Student: We start with a nanobody against a cupin domain-containing protein from Alphaproteobacteria.

Target: MMIIRADEINDTGPKPQAFDIERATRDNKNYRTVAWSGRYLQVTLMSIPVGGDIGLEMHPETDQFLRLDAGHGRVQMGTAKHRLPFEQTVSNGWCVLVPAGTWHNITNIGTVPMHVYAI

Starting binder: EVQLVESGGGLVQPGGSLRLSCAASGSISRILDMAWYRQAPGKGRELVAGITSSGFIIYADSVKGRFTISRDNAKNTLYLQMNSLRPEDTAVYYCAFALLRGRTGEIEAYWGQGTLVTVSS

The predicted pose of the binder on its target:
């Protein structure tokens, strides 16, 4: 668990909340910050250093939405951990939709931090 | 082939200033991101400042207010104005560009060889 500074986003879930997610995502300096957790979804903000990635994962029961607000990434997805035939270069403004049961990763292939939010 | 060449490093006293340049040459396609990194002896490489493809400028907290990143698109050149230099700014400074290759959007990162900045009495 990271120590949250006074000017950082704090998880206020499941209480009602609204915030400027584009600005929060661009301003986030942590690898991963939980912005809001509810019964059915969690909003996380990520800052991925050059050459880093969000981590190869699969969520068996949930679909995932990711959006880049800065930087450039390579998306890889597939139904098997070691075979990721879907490949797409993505940039700020792009979204990535990951069906339940799909192995996925996004790697920072640019030269600035990649800022992403995930739901 | 794309090459990035840094220049402007050197020895400077605390409180002094230096201006780094990074010129890109070769088959320059569309430049997306540009950034300065530095690596002090025994430490990892860290972001100093960057210009994103959308035009936002990012600074490390340790240099904010003292360093200014800028670019000259006509010359494919990136600059870093470093003012109020401190001994902890001593490092090899690297520039990095992300370029868009081809119509379909392959992105490749290029790094310079580095220029040494030494801040000491």
């Amino acid at each position: 668990m990271m120590i949250i500074r006074a000017d950082e986003i704090n998880d206020t879930g499941p209480k009602p909340q609204a915030f400027d997610i584009e600005r929060a995502t661009r301003d986030n300096k942590n690898y991963r910050t939980v912005a809001w957790s509810g019964r059915y979804l969690q909003v996380t903000l990520m800052s991925i250093p050059v050459g880093g990635d969000i981590g190869l994962e699969m969520h068996p029961e949930t679909d995932q939405f990711l959006r880049l607000d800065a930087g450039h990434g390579r998306v890889q997805m597939g139904t098997a951990k070691h075979r990721l035939p879907f490949e797409q270069t993505v940039s700020n403004g792009w979204c990535v939709l990951v069906p339940a049961g799909t192995w996925h990763n996004i790697t920072n292939i640019g030269t600035v931090p990649m800022h992403v939010y995930a739901i | 082939e794309v090459q990035l060449v840094e220049s402007g490093g050197g020895l400077v006293q605390p409180g002094g200033s230096l201006r780094l340049s990074c010129a890109a040459s070769g088959s320059i396609s569309r430049i997306l991101d540009m950034a300065w990194y530095r690596q002090a002896p025994g430490k990892g490489r860290e972001l100093v400042a960057g210009i994103t493809s959308s035009g936002f400028i990012i600074y490390a907290d340790s240099v904010k207010g003292r360093f200014t990143i800028s670019r000259d698109n006509a010359k494919n050149t990136l600059y870093l104005q470093m003012n109020s230099l401190r001994p902890e700014d001593t490092a090899v400074y690297y520039c990095a560009f992300a370029l868009l290759r081809g119509r379909t959007g392959e992105i490749e990162a290029y790094w310079g060889q580095g220029t040494l900045v030494t801040v000491s009495s």

Numbering runs sequentially along each chain. How does the binder sit?

Tutor: The structures and binding effects here are computed, not measured. The binder's Asp33, Tyr37, Ala96 and Ala98 gather around the target's Gly110–Pro113 loop. Its Leu32, Ser53 and Ile107 meet the target's His72, its Phe56 rests on Arg26, and its Asp61 forms a salt bridge with Lys29. Each variant is compared with the template, the best design so far.

Student: Take arginine 101 to serine with glycine 105 to asparagine, in CDR3. Arg101 has no steady contact, and Gly105 grazes the target's Thr89. Is predicted binding gained or reduced?

Tutor: Gained, and this becomes the template. Neither new residue holds a steady contact, so the interface doesn't explain the gain, and neither mutation can be credited alone.

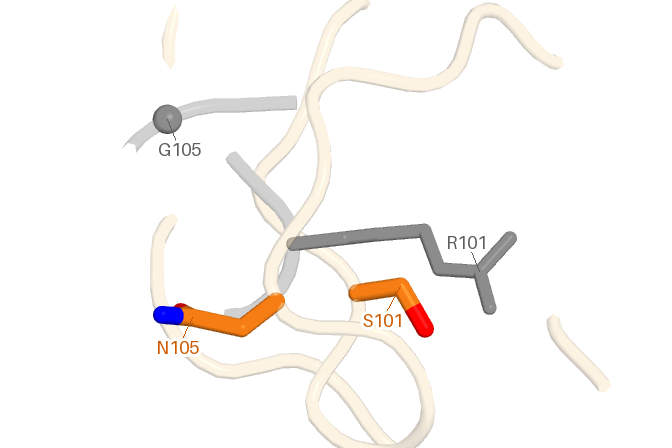
Positions 101 and 105, old binder overlaid on the new pose, with old side chains gray and new ones orange; target residues, blue elsewhere, are too distant to draw. Dashes in these pictures mark polar contacts in a single prediction; the text follows the consensus of the predictions, so the two can differ.

Student: What is the expected outcome of leucine 32 to isoleucine with alanine 98 to threonine? Leu32 lies against the target's His72; Ala98 touches Gly110 and makes a backbone hydrogen bond to Thr111.

Tutor: Probably much diminished binding, with no reliable pose. Both replacements branch close to the backbone, which might crowd the interface, but either could be responsible.

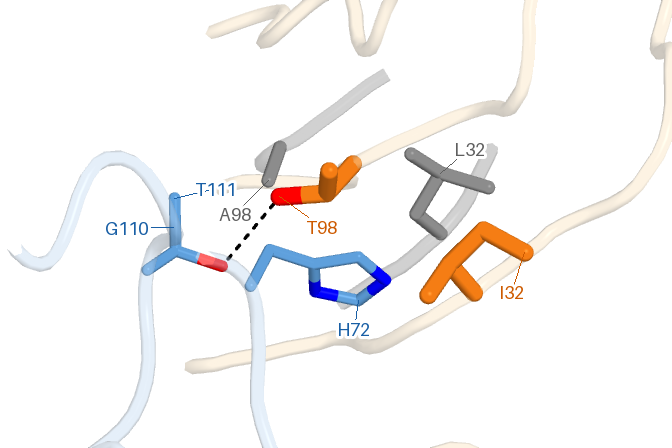
Ile32 and Thr98 with the target's His72, Gly110 and Thr111.

Student: Thr52, in CDR2, only brushes the target's Val112. Would threonine 52 to tyrosine be predicted to mature affinity?

Tutor: Yes, and it joins the template. The ring lies against the target's Ala70, Gly71, Val112 and Pro113, and the tyrosine hydrogen-bonds to His115 and the Pro113 backbone. It seems to fill unused space while satisfying polar groups. The binder's Asp33 also regains hydrogen bonds to Thr111, and Ile58 meets Pro113, though Ser53 loses its bond to Asn92.

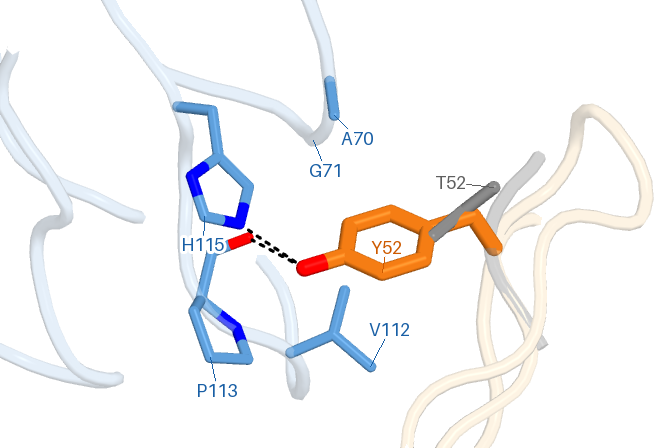
Tyr52 with the target's Ala70, Gly71, Val112, Pro113 and His115.

Student: Does isoleucine 58 to glutamate favour predicted binding or disfavour it? Ile58 now rests on the target's Pro113.

Tutor: Favours it, so the template takes Glu58 too. It forms a salt bridge with the target's Lys29 and a hydrogen bond to His115, apparently a better match than a hydrophobic contact. The binder's Tyr52 also settles against His115, and Tyr59's backbone bonds to Lys29.

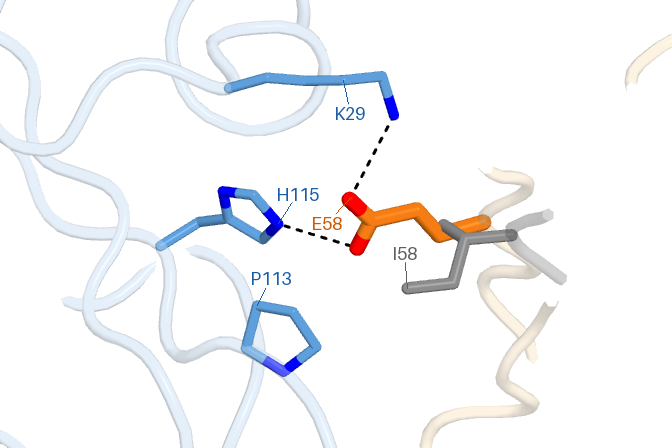
Glu58 with the target's Lys29, Pro113 and His115.

Student: Phe97, in CDR3, grazes the target's Thr111. Is modelled binding gained or reduced with phenylalanine 97 to tyrosine?

Tutor: Neither; it's about unchanged, and Phe97 stays. Tyrosine makes the same slight contact, and its hydroxyl finds no target partner.

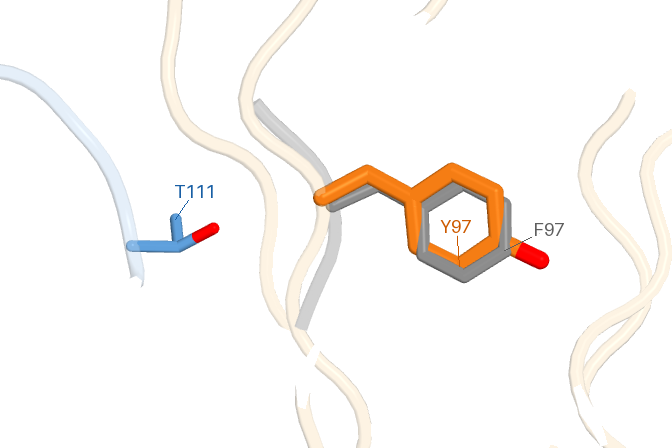
Tyr97 with the target's Thr111.

Student: In this template, Asp33's only steady contact is with the target's Val112. What is expected of aspartate 33 to leucine?

Tutor: Probably far weaker binding, with no dependable pose. Leucine might seem a natural neighbour for valine, but aspartate hydrogen-bonds to Thr111 in some earlier models, so its polar tip may matter.

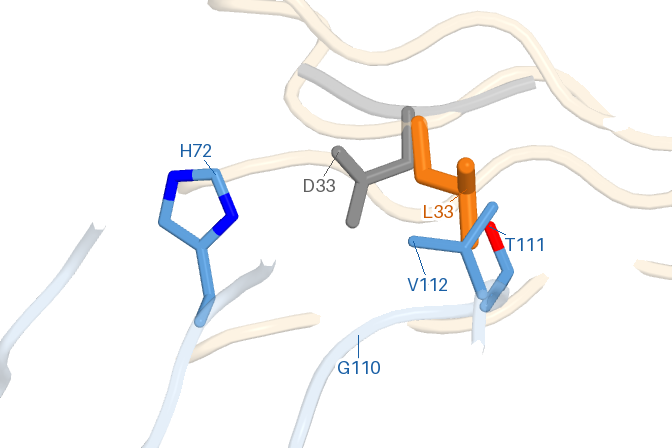
Leu33 overlaid on the template's pose, with the target's His72 and Gly110–Val112.

Student: Would alanine 98 to leucine mature predicted affinity? Ala98 sits against the target's Gly110 and Thr111, bonding to the latter through its backbone.

Tutor: No, it stays about flat, and we keep alanine. Leucine preserves the backbone bond and reaches the target's His72, but the binder's Ile107 loses His72 and Ile109. The gain and loss may cancel.

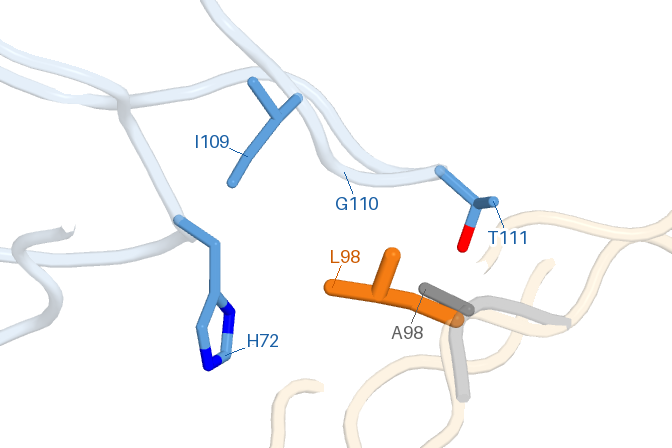
Leu98 with the target's His72 and Ile109–Thr111.

Student: Does tyrosine 59 to valine with alanine 98 to proline favour modelled binding? The old residues make backbone hydrogen bonds to the target's Lys29 and Thr111, respectively.

Tutor: It strongly disfavours it. Val59 keeps its bond, but Pro98 loses both its bond and the Gly110 contact, and the binder's Tyr52 leaves Pro113. Proline lacks a backbone NH, making it the likelier cause, though this pairing can't establish that.

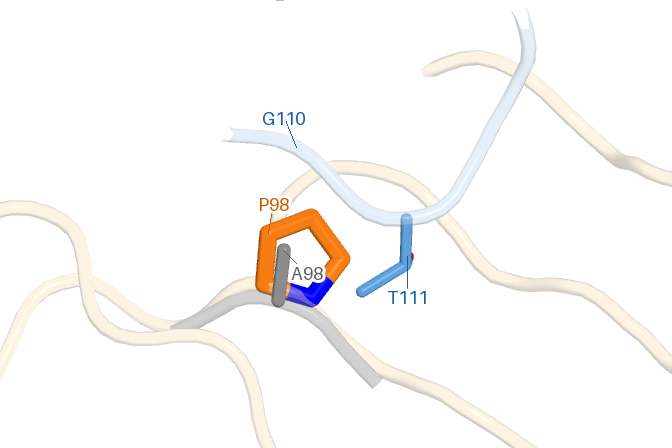
Pro98 with the target's Gly110 and Thr111.

Student: Leu32 leans on the target's His72. Is predicted binding gained or reduced with leucine 32 to phenylalanine?

Tutor: Neither, so Leu32 remains. The ring covers the same histidine, apparently no better than leucine does, and a new backbone bond from the binder's Ala96 to Thr111 brings no clear benefit.

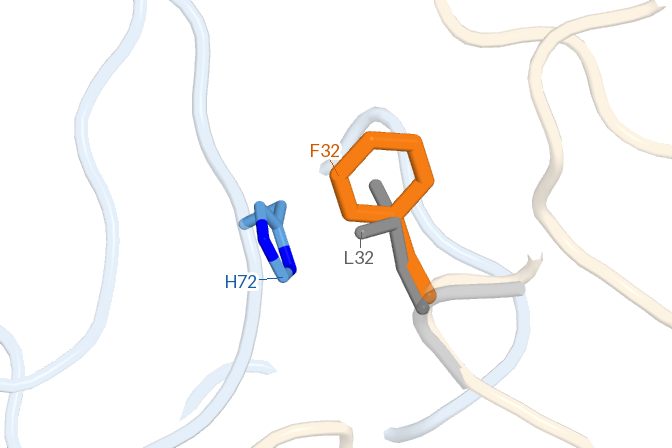
Phe32 with the target's His72.

Student: What is the expected outcome of alanine 35 to lysine? Ala35, in CDR1, lightly touches the target's Thr111 and Val112.

Tutor: Probably greatly diminished binding; no convincing pose emerges. A light contact needn't mean spare room, and a long, charged chain may not fit against this uncharged loop.

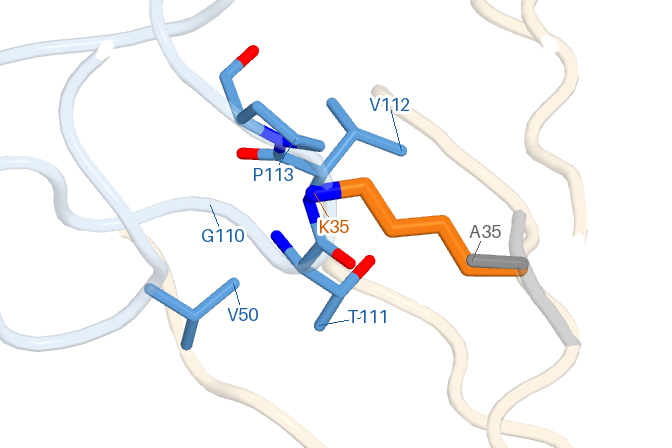
Lys35 overlaid on the template's pose, with the target's Val50 and Gly110–Pro113.

Student: Would aspartate 33 to glutamine, at the contact with the target's Val112, be predicted to mature affinity?

Tutor: No, it erodes it badly. The pose shifts and Gln33 has no steady contact; the binder's Leu32 loses His72, and Ala98 loses its bond to Thr111. Polarity alone seems insufficient, so aspartate's short length or charge may count.

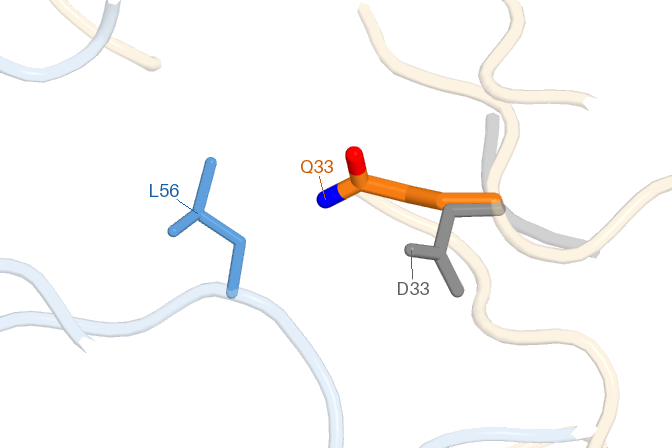
Gln33 with the target's Leu56, the old binder overlaid on the new pose.

Student: Ala96 sits against the target's Thr111. Does alanine 96 to leucine favour computed binding or disfavour it?

Tutor: Disfavours it. Leucine touches the same threonine and gains no other partner. The contacts show no clear cause, though the space may be tight.

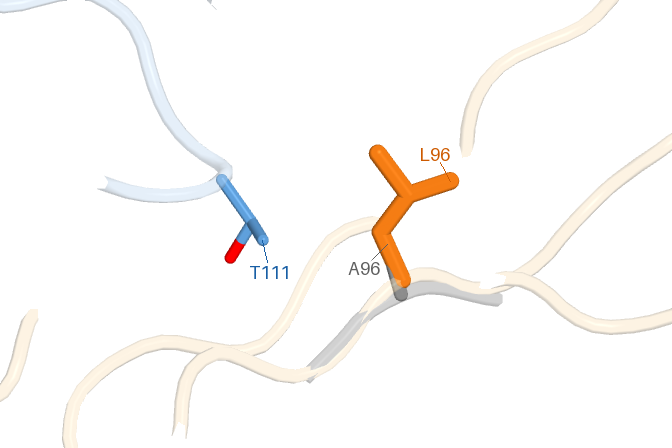
Leu96 with the target's Thr111.

Student: The binder's Ala109 skims the target's Thr111. Is predicted binding gained or reduced with alanine 109 to glycine?

Tutor: Neither, and alanine stays. Glycine skims it too, suggesting the methyl group contributes little.

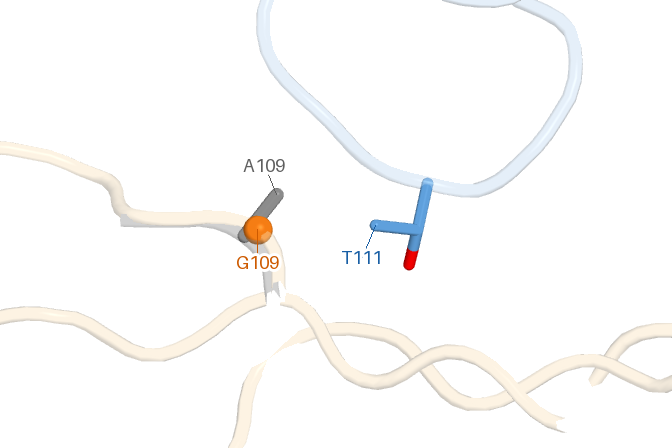
Gly109 with the target's Thr111.

Student: What is expected of phenylalanine 56 to tyrosine? Phe56 lies on the target's Arg26 and Ala70.

Tutor: Probably unchanged binding, so the template stands. Tyrosine stays on Arg26 and hydrogen-bonds to its backbone but lets go of Ala70, perhaps an even trade.

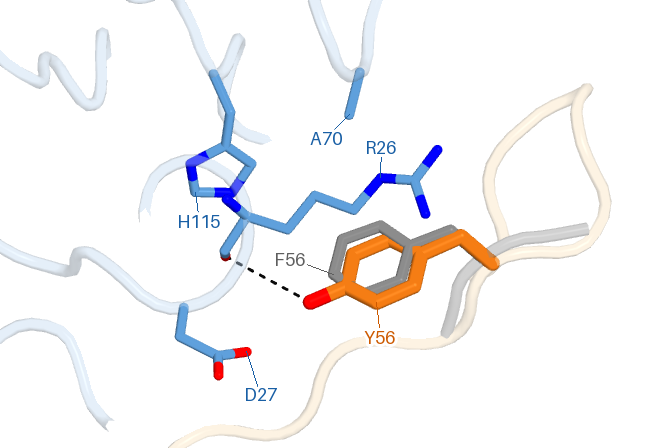
Tyr56 with the target's Arg26, Asp27, Ala70 and His115.

Student: Would aspartate 33 to proline, again beside the target's Val112, mature modelled affinity?

Tutor: No, it erodes it severely, leaving no trustworthy pose. Like leucine and glutamine, proline removes the short acidic side chain, and it may also distort CDR1.

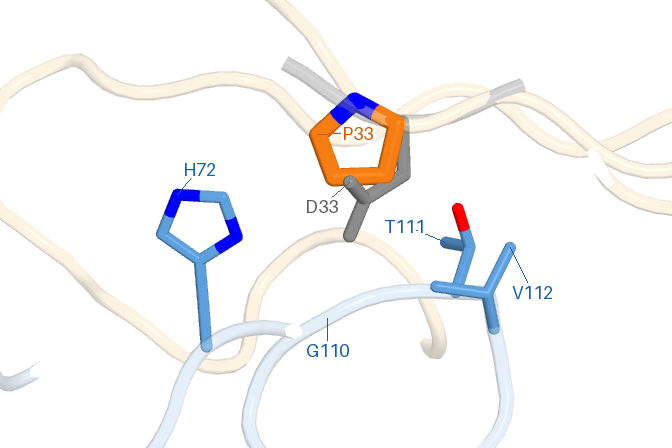
Pro33 overlaid on the template's pose, with the target's His72 and Gly110–Val112.

Student: Does phenylalanine 97 to asparagine favour predicted binding, given that faint contact with the target's Thr111?

Tutor: It makes little difference, it seems, and isn't kept. Asparagine makes the same faint contact, so the interface probably doesn't need a ring here.

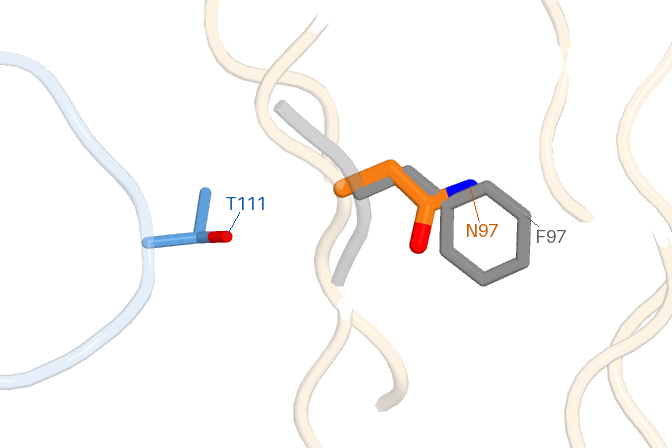
Asn97 with the target's Thr111.

Student: Consider glycine 50 to leucine with serine 53 to isoleucine. Gly50 grazes the target's Val112, and Ser53 grazes His72 and Asn92. Is predicted binding gained or reduced?

Tutor: Sharply reduced, with no reliable pose. Leucine may crowd the loop, or isoleucine may suit its polar neighbours poorly; the effects can't be separated.

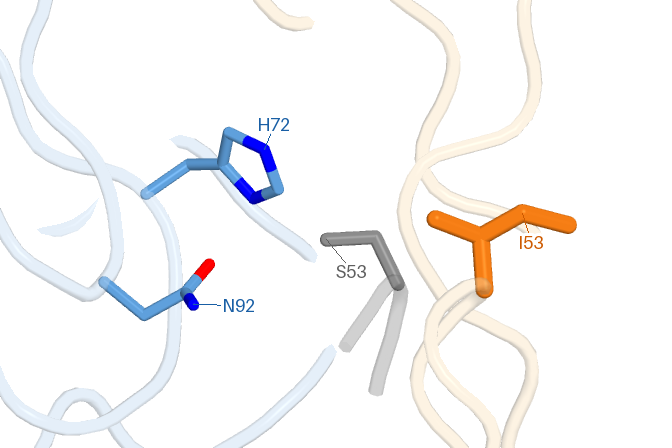
Ile53 overlaid on the template's pose, with the target's His72 and Asn92.

Student: What is expected of aspartate 33 to threonine with alanine 96 to lysine? The old residues touch the target's Val112 and Thr111, respectively.

Tutor: Probably far poorer binding, and the pose is uncertain. Both positions have suffered from single replacements, so either mutation might suffice.

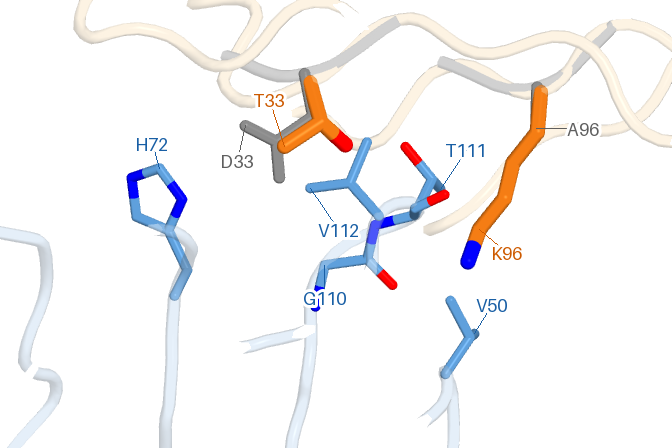
Thr33 and Lys96 overlaid on the template's pose, with the target's Val50, His72 and Gly110–Val112.

Student: Would isoleucine 51 to threonine with alanine 96 to tyrosine mature predicted affinity? Ile51 brushes the target's Val112, and Ala96 rests on Thr111.

Tutor: No, it erodes it heavily, with no credible pose. Bulk at 96 is a plausible cause, as with leucine, but losing Ile51 could also unsettle CDR2.

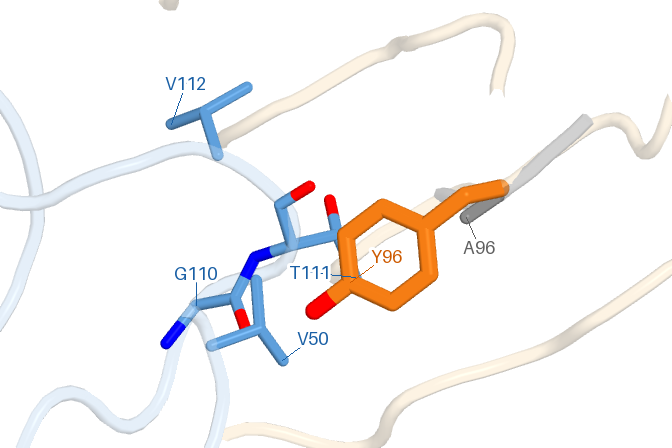
Tyr96 overlaid on the template's pose, with the target's Val50 and Gly110–Val112.

Student: Which design is best overall?

Tutor: The one carrying Tyr52, Glu58, Ser101 and Asn105. It is predicted to bind far better than the start, with a confidently modelled interface.

Final binder: EVQLVESGGGLVQPGGSLRLSCAASGSISRILDMAWYRQAPGKGRELVAGIYSSGFIEYADSVKGRFTISRDNAKNTLYLQMNSLRPEDTAVYYCAFALLSGRTNEIEAYWGQGTLVTVSS

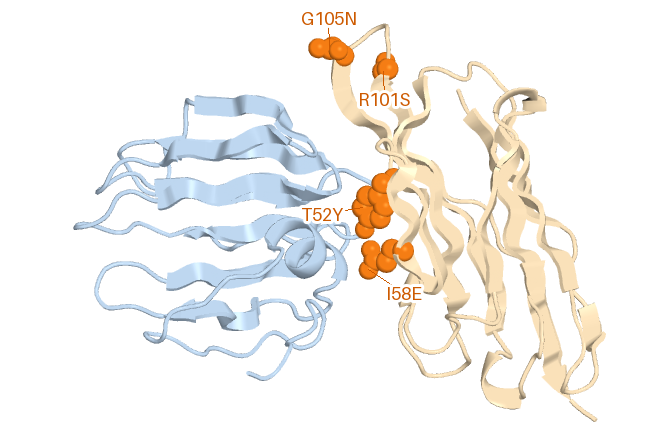
The final complex, target pale blue and binder pale orange, with side chains that differ from the start as orange spheres.

Student: What does this target want from a binder?

Tutor: The predictions favour a close fit around its Gly110–Pro113 loop: on the binder, aspartate at 33, small residues at 35 and 96, and a backbone at 98 that can bond to Thr111, with Tyr37 and Leu47 alongside. They favour tyrosine at 52 for packing and hydrogen bonds near the target's Pro113 and His115, and glutamate at 58 for its Lys29 and His115. Leucine or phenylalanine at 32 suits the target's His72, either phenylalanine or tyrosine at 56 suits its Arg26, and binder position 97 is tolerant. Ser101 and Asn105 are favoured as a pair, for no evident reason. Avoid replacing Asp33, putting lysine at 35 or enlarging Ala96, and be wary of proline at 98 or bulk at 50 and 53, though those appear only in paired mutations.